The target was an ArsR family transcriptional regulator from Ignisphaera.

Target sequence: MFSKRRIQFRILEYLRLKGGSATDRDLYEMLRKEFDISYSQLLNMLMSMEIEGFISIRASREVKLIVLKKYRSTA

Starting nanobody, numbered sequentially rather than by an antibody scheme: QVQLVESGGGLVQSGDSLRLSCTASGRISDSGGIGWYRQAPGKRRELVADIFSGGSTKYADSVKGRFTISRDNTKDTVYLQMNSLKPEDTAVYYCNALYRSDLELYWGKGTQVTVSS

Backbone model:
Amino acid sequence: MFSKRRIQFRILEYLRLKGGSATDRDLYEMLRKEFDISYSQLLNMLMSMEIEGFISIRASREVKLIVLKKYRSTA
Amino acid sequence: QVQLVESGGGLVQSGDSLRLSCTASGRISDSGGIGWYRQAPGKRRELVADIFSGGSTKYADSVKGRFTISRDNTKDTVYLQMNSLKPEDTAVYYCNALYRSDLELYWGKGTQVTVSS
């Protein structure tokens, strides 16, 4: 995926700016203004980011809430 | 890896002011947000103030109008000016930043602020 790290950083920055969370739809609308990314590509990236411990995905009804993990340890 | 070092904490009286500094070993212009959290005994760590590269700021409702976050990119330092301090502001204050290079959130070791009545 072209600019994968840039997109991931943008997601995390956006989540922090929004107070720690945003919906998958909000992220998609924000990202497609700058990147050529499909919704399925976004979902795959979010799952990868959750596995890596950057975010938590809280699925509820029709909406996925993406939550920034504030408490990852520092070195 | 980025290191964040806080300074400026101390013991003060209610109504006093303090200025905290957080100096980063990496460029703060490369952060996706840098700011202050605090943790009082027996409580969860909570956001106090954030500043973003575009100049946007966020504040906890409990500190709005009393605290001001600012930055100096040439010194890679973020400041928290804390005015009209209250005993409820007593906590360990932590600097935290998100960095582009590794997508990690970095925490400083914290600085104690104690406000006596």
């Amino acid at each position: 995926m072209f600019s994968k790290r840039r997109i991931q950083f943008r997601i995390l920055e956006y989540l922090r700016l929004k107070g720690g969370s945003a919906t998958d739809r909000d992220l998609y609308e924000m990202l497609r203004k700058e990147f050529d990314i499909s919704y399925s590509q976004l979902l795959n990236m979010l799952m990868s980011m959750e596995i890596e411990g950057f975010i938590s995905i809280r699925a509820s009804r029709e909406v996925k809430l993406i939550v920034l993990k504030k408490y990852r340890s520092t070195a | 890896q980025v290191q964040l070092v806080e300074s400026g904490g101390g013991l003060v009286q209610s109504g006093d002011s303090l200025r905290l500094s957080c100096t980063a070993s990496g460029r703060i212009s490369d952060s996706g947000g840098i700011g202050w959290y605090r943790q009082a005994p027996g409580k969860r760590r909570e956001l106090v103030a954030d500043i973003f590269s575009g100049g946007s700021t966020k504040y906890a409702d409990s500190v709005k109008g009393r605290f001001t976050i600012s930055r100096d990119n040439t010194k890679d330092t973020v400041y928290l000016q804390m005015n009209s301090l209250k005993p409820e502001d007593t906590a360990v204050y932590y600097c935290n930043a998100l960095y582009r290079s590794d997508l990690e959130l970095y925490w400083g070791k914290g600085t104690q602020v104690t406000v006596s009545s």

All structures and effects on binding below were computed predictions, and none was measured.

## Candidate 1: position 98

Changing Leu98 to Arg in the binder's CDR3 was strongly disfavored by the calculation relative to the starting design, which remained the reference. The leucine had rested against target Phe9, Leu12 and Glu13, along one face of a helix. With arginine, no reliable complex was predicted. A salt bridge to Glu13 might have looked possible, but a long, charged side chain probably fitted badly beside the two hydrophobic residues.

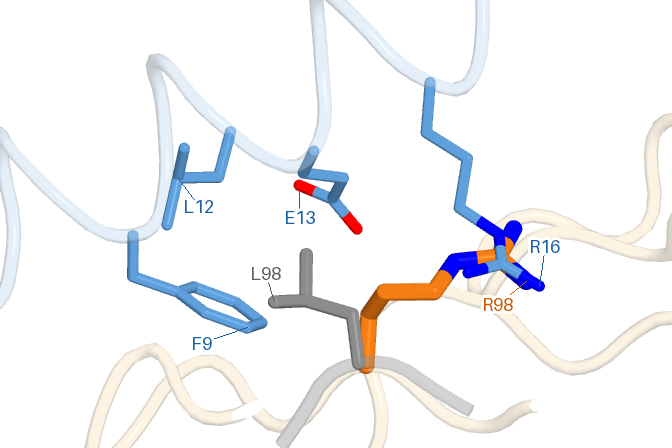
Leu98 to Arg is overlaid on the reference pose, with the old side chain gray, the new one orange, and target Phe9, Leu12, Glu13 and Arg16 blue. Only one of the repeated predictions is pictured each time, with dashes for its possible hydrogen bonds; only those that persist from model to model count as bonds in the text.

## Candidate 2: positions 35, 50, 100 and 106

This candidate combined Gly35 to Trp in CDR1, Asp50 to Tyr in CDR2, and Arg100 to Trp and Tyr106 to Asn in CDR3. The calculation disfavored it heavily.

In the reference, Asp50 formed a salt bridge with target Arg16, which Gly35 grazed. Binder Arg100 lay against target Phe9, while Tyr106 had no consistent partner. The mutant could not be placed with confidence. Removing a complementary charge while crowding Arg16 with aromatic rings was a plausible cause, although no single mutation could be blamed.

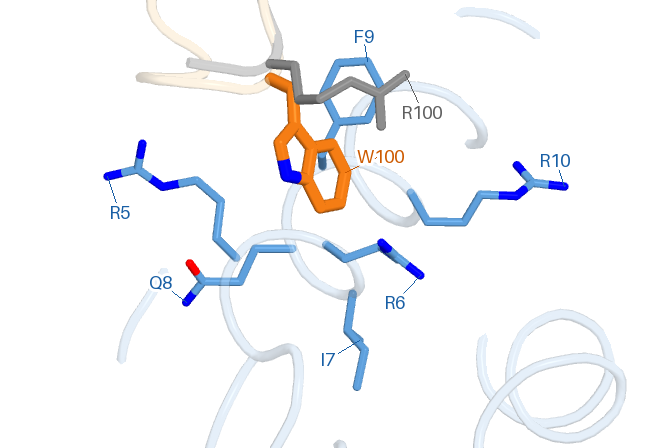
Arg100 to Trp is superimposed on the reference pose beside target residues Arg5 through Arg10.

## Candidate 3: position 105

The calculation strongly disfavored Leu105 to Asp in CDR3. Leucine had contacted target Lys70, and aspartate left the binding mode uncertain. An acid near a lysine is tempting, but much of a lysine side chain is hydrocarbon. The result suggested that nonpolar packing mattered more here than a possible charge pair.

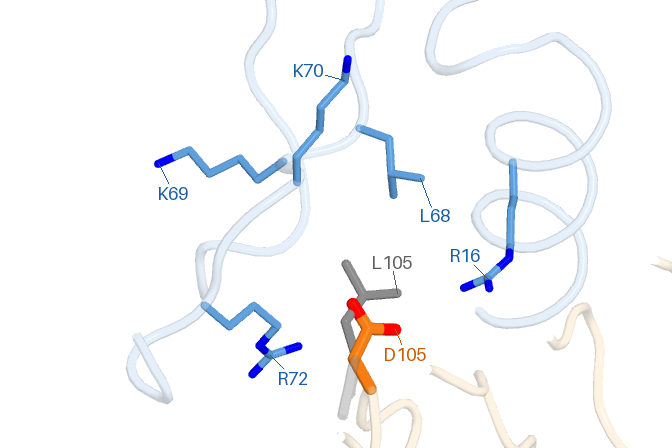
Leu105 to Asp is shown with target Arg16, Leu68, Lys69, Lys70 and Arg72.

## Candidate 4: positions 30, 34, 96 and 99

Asp30 to Thr and Ile34 to Tyr in CDR1, together with Asn96 to Arg and Tyr99 to Ile in CDR3, were disfavored by a wide margin. Binder Asp30 and Tyr99 had only brushed target Phe9, as Ile34 had target Arg16. Asn96 had been more involved, hydrogen bonding to Arg16, including through backbone atoms.

No dependable pose emerged. The likeliest culprit was the new Arg96, which would have put a second positive charge beside target Arg16, but it was not tested alone.

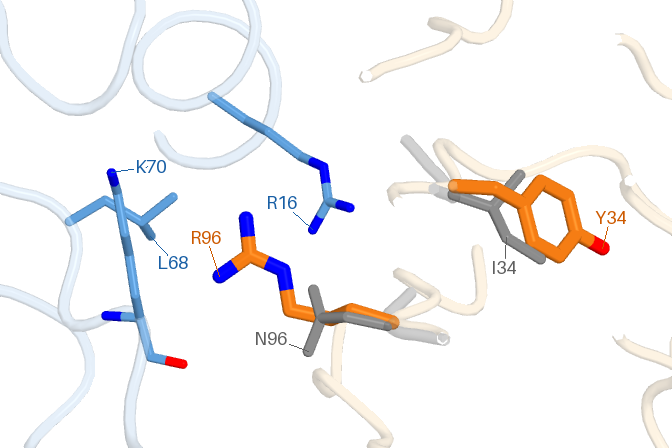
Asn96 to Arg and Ile34 to Tyr are laid over the reference pose near target Arg16, Leu68 and Lys70.

## Candidate 5: position 34

Ile34 to Pro in CDR1 was neither favored nor disfavored by the calculation, and it was not kept. Both residues made only glancing contact with target Arg16. Proline restricts the backbone and removes an amide hydrogen, yet the model tolerated it, perhaps because this side chain contributed little to the interface.

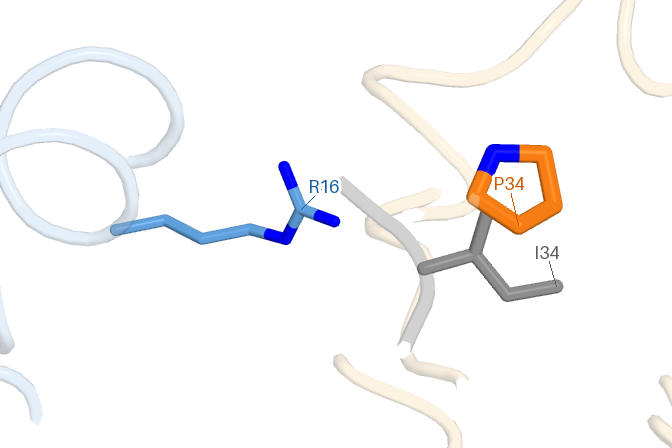
Ile34 to Pro appears next to target Arg16.

## Candidate 6: position 98

Mutating Leu98 to Asn gave a candidate that the calculation strongly disfavored. Leucine's fit against target Phe9, Leu12 and Glu13 gave way to an unresolved binding mode. Asparagine is near leucine in size but polar, so excess length could not explain both this result and the arginine one. Loss of hydrophobic surface could.

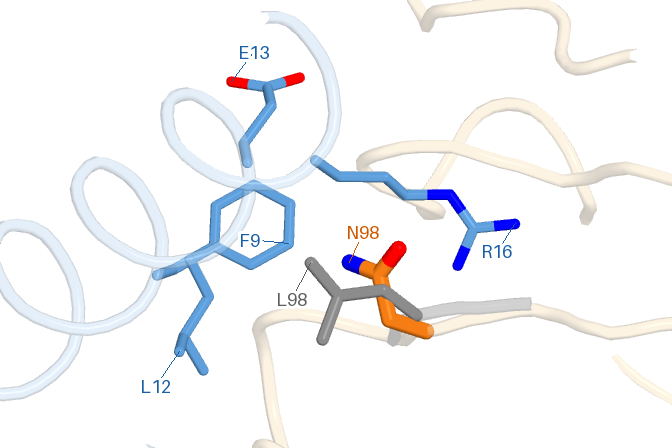
Leu98 to Asn is overlaid on the reference pose among target Phe9, Leu12, Glu13 and Arg16.

## Candidate 7: positions 31, 52, 103 and 106

This candidate combined Ser31 to Lys in CDR1, Phe52 to Met in CDR2, and Leu103 to Phe and Tyr106 to His in CDR3. It was favored by the calculation and became the reference, with all four mutations carried forward.

Phe103 occupied the same site as the leucine, among target Arg5, Gln8, Phe9, Leu12 and Phe54. Its ring may have filled that partly aromatic site better. Met52 kept the contact with target Leu17 but gave up the one with Arg16. Lys31 lost serine's faint contact with target Phe9, and position 106 still had no regular partner.

Elsewhere, binder Leu105 moved its packing from target Lys70 to Arg16, while binder Glu104 settled against Lys70. Phe103 was an appealing explanation for the gain, but the four effects could not be separated.

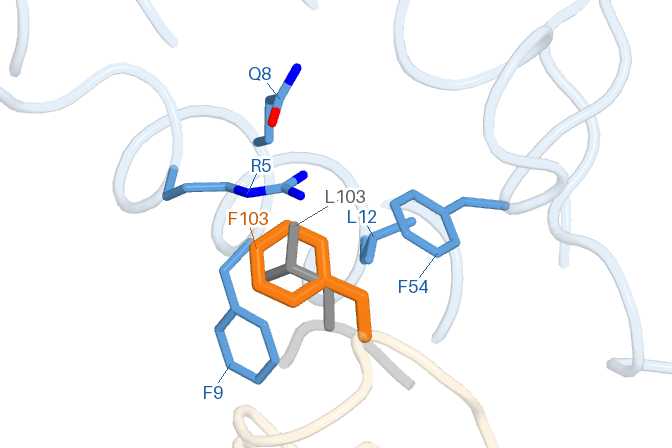
Leu103 to Phe is shown among target Arg5, Gln8, Phe9, Leu12 and Phe54.

## Candidate 8: position 50

Against the new reference, Asp50 to Gly in CDR2 was heavily disfavored. It removed the carboxylate that had paired with target Arg16, and the model no longer found a convincing complex. This single mutation pointed to the salt bridge as an anchor, although glycine's extra flexibility may also have contributed.

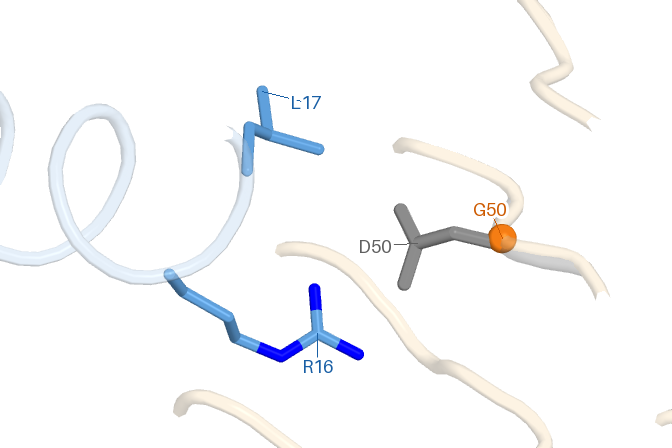
Asp50 to Gly is superimposed on the reference pose beside target Arg16 and Leu17.

## Candidate 9: positions 32, 98, 100 and 105

Gly32 to Tyr in CDR1 came with Leu98 to Phe, Arg100 to Lys and Leu105 to Val in CDR3, and the calculation strongly disfavored the set. In the reference, Gly32 skimmed target Phe9 and Glu13, Leu98 and Arg100 both met Phe9, and Leu105 lay against target Arg16 and Tyr71.

The mutant's placement was too uncertain to show what went wrong. The CDR3 mutations all preserved hydrophobicity or charge, so either shape mattered too or the tyrosine was poorly accommodated.

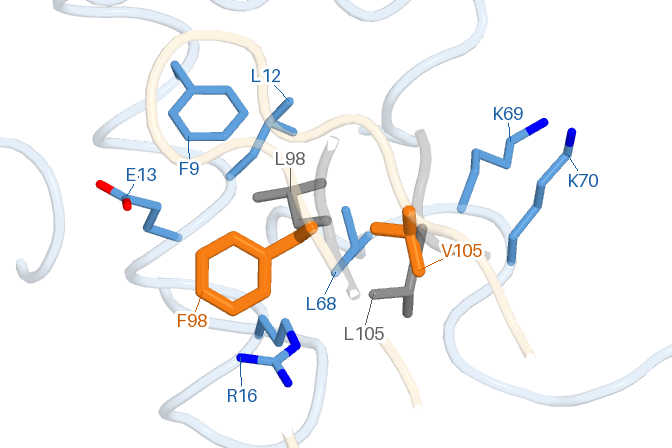
Leu98 to Phe and Leu105 to Val are laid over the reference pose, with target residues including Phe9, Leu12, Arg16 and Lys70.

## Candidate 10: position 100

The calculation disfavored Arg100 to Thr in CDR3, so arginine stayed. Both side chains contacted target Phe9, and the contacts alone did not explain the loss. Arginine's long chain and flat guanidinium group may have covered the aromatic ring better than a short, branched threonine could.

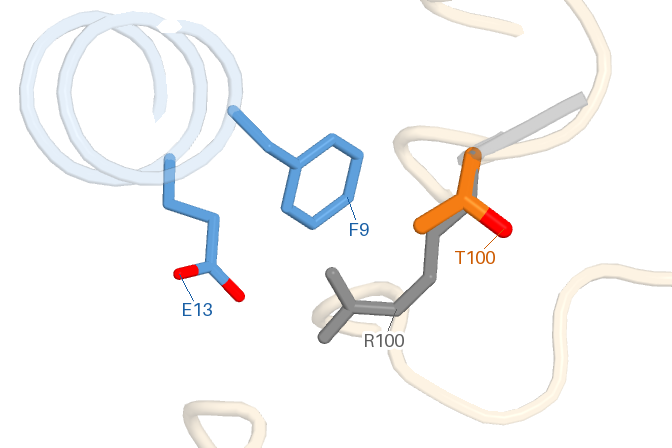
Arg100 to Thr appears with target Phe9 and Glu13.

## Candidate 11: position 103

Phe103 to Tyr in CDR3 was strongly disfavored by the calculation. Tyrosine still reached target Phe9, Leu12 and Phe54 but lost Arg5 and Gln8. A new contact between binder Lys58 and target Leu17 did not compensate. The only chemical difference was a hydroxyl, which may have been costly to bury or may have pushed the ring out of its best position.

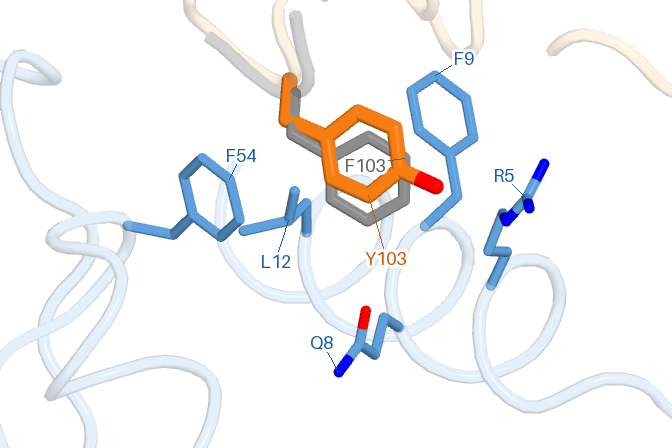
Phe103 to Tyr is drawn with target Arg5, Gln8, Phe9, Leu12 and Phe54.

## Candidate 12: position 32

Changing Gly32 to Arg in CDR1 was strongly favored by the calculation, and this candidate became the reference. Glycine had lightly touched target Phe9 and Glu13, but arginine made no persistent target contact, so a salt bridge to Glu13 was not a supported explanation.

The new contacts appeared elsewhere. Binder Gly33 gained a backbone hydrogen bond to target Arg16, while framework residues Tyr37 and Leu47 came against target Arg16 and Leu17, respectively. Binder Glu104 lost its packing and salt bridge with target Lys70, and Leu105 lost target Tyr71. The benefit was probably indirect: replacing a flexible glycine may have reshaped CDR1 and seated the nanobody better around Arg16.

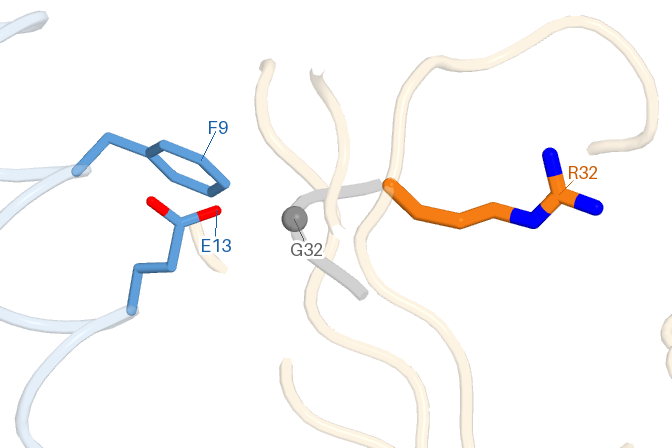
Gly32 to Arg is shown with target Phe9 and Glu13.

## Candidate 13: positions 33, 52, 103 and 106

Gly33 to Phe in CDR1 was combined with three reversions, Met52 to Phe, Phe103 to Leu and His106 to Tyr. The calculation disfavored the result by a large margin.

Gly33 had supplied the new hydrogen bond to target Arg16, Met52 had contacted target Glu13 and Leu17, and Phe103 had filled the site by target Phe54. His106 had no stable contact. The mutant yielded no trustworthy pose. Since the three restored residues had allowed one in the starting design, suspicion fell on bulk at position 33, though the reversions may have cost something too.

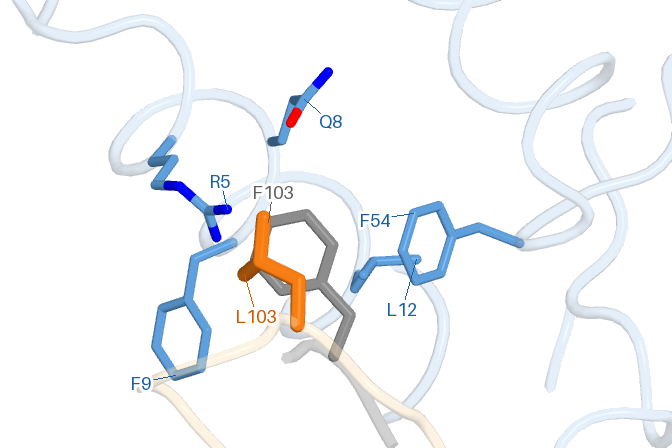
Phe103 to Leu appears among target Arg5, Gln8, Phe9, Leu12 and Phe54.

## Candidate 14: position 35

The calculation heavily disfavored Gly35 to Gln in CDR1. Glycine had been just within reach of target Arg16, and with glutamine the complex was poorly defined. Position 35 probably needed to stay small to leave room for that arginine, an interpretation consistent with the earlier candidate carrying tryptophan there.

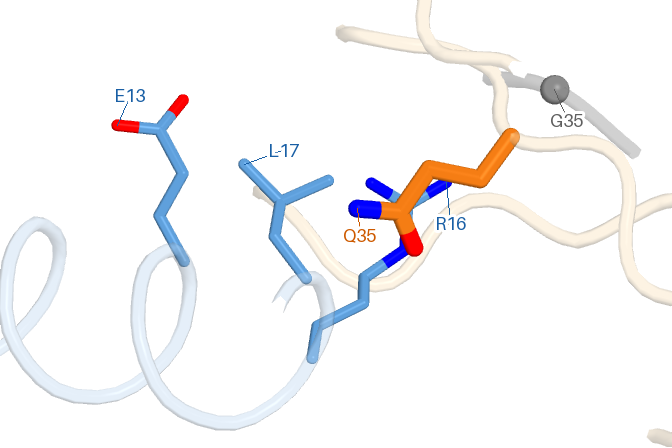
Gly35 to Gln is overlaid on the reference pose near target Glu13, Arg16 and Leu17.

## Candidate 15: position 103

Mutating Phe103 to Glu was strongly disfavored. The ring had contacted target Arg5, Gln8, Phe9, Leu12 and Phe54, whereas the glutamate variant had no credible placement. Despite the nearby Arg5, putting a carboxylate among the hydrophobic residues likely carried a large desolvation cost.

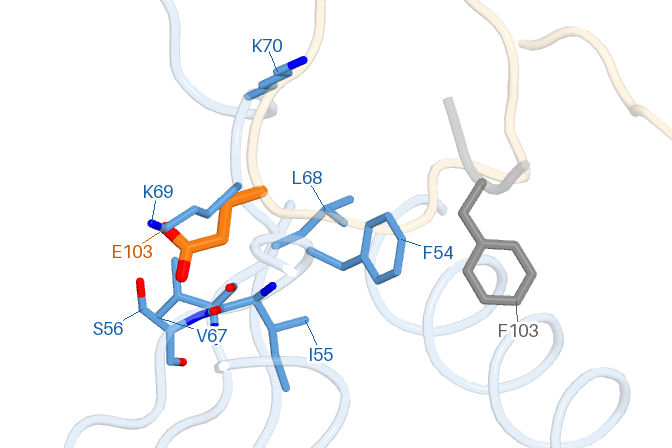
Phe103 to Glu is drawn with target residues including Phe54, Leu68 and Lys70.

## Candidate 16: position 103

Phe103 to Trp was disfavored by the calculation, again by a wide margin. Phenylalanine had fitted between the target's helix and Phe54, but with tryptophan the model could not settle on a pose. Together with the tyrosine result, this suggested that the site had little room for anything larger than a phenyl ring.

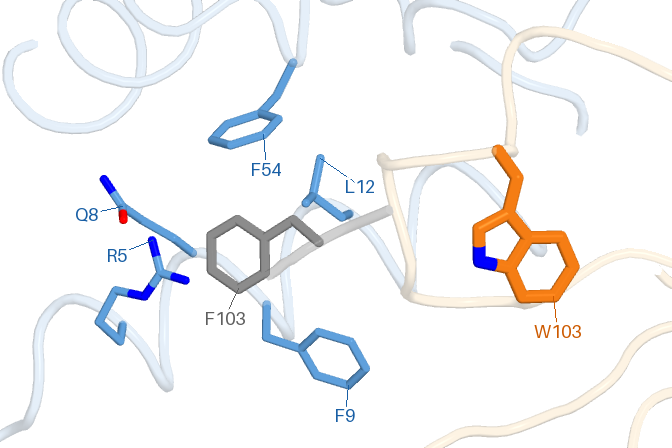
Phe103 to Trp is shown beside target Arg5, Gln8, Phe9, Leu12 and Phe54.

## What the predictions favored

Candidate 12 was the best design overall, strongly favored by the calculation over the start and with a confidently predicted interface. It carried Ser31 to Lys, Gly32 to Arg, Phe52 to Met, Leu103 to Phe and Tyr106 to His.

Its sequence: QVQLVESGGGLVQSGDSLRLSCTASGRISDKRGIGWYRQAPGKRRELVADIMSGGSTKYADSVKGRFTISRDNTKDTVYLQMNSLKPEDTAVYYCNALYRSDFELHWGKGTQVTVSS

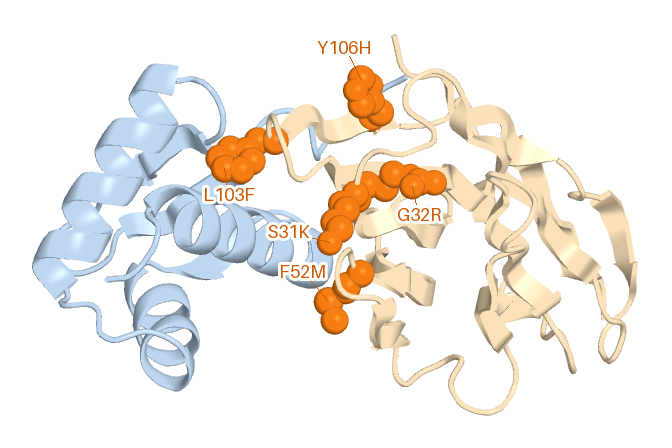
The whole final complex is shown with the target pale blue, the binder pale orange, and side chains that differ from the start as orange spheres.

The predictions favored a binder that surrounded target Arg16 with an acid at position 50, a neutral hydrogen bonding partner in Asn96, and the backbone of Gly33. Glycine at 35 appeared to preserve the necessary space, and Arg32 seemed to help indirectly.

Along the target's Phe9, Leu12 and Phe54 surface, they favored closely fitted hydrophobic side chains, leucine at binder position 98 and phenylalanine at 103, with arginine preferred to threonine at 100. Binder Leu47 and Met52 covered target Leu17. At the target's C-terminal loop, binder Leu105 lay against Lys70 and neighboring Leu68, while binder Trp107 hydrogen bonded to the backbone of Lys70 and Tyr71.

The changes to avoid, according to these predictions, were removing the acid at 50, enlarging 35 and possibly 33, making 98 polar or charged, putting an acid at 103 or 105, and exceeding phenylalanine's size at 103. A nearby opposite charge on the target did not rescue any of the three swaps of a hydrophobic contact for a charged one.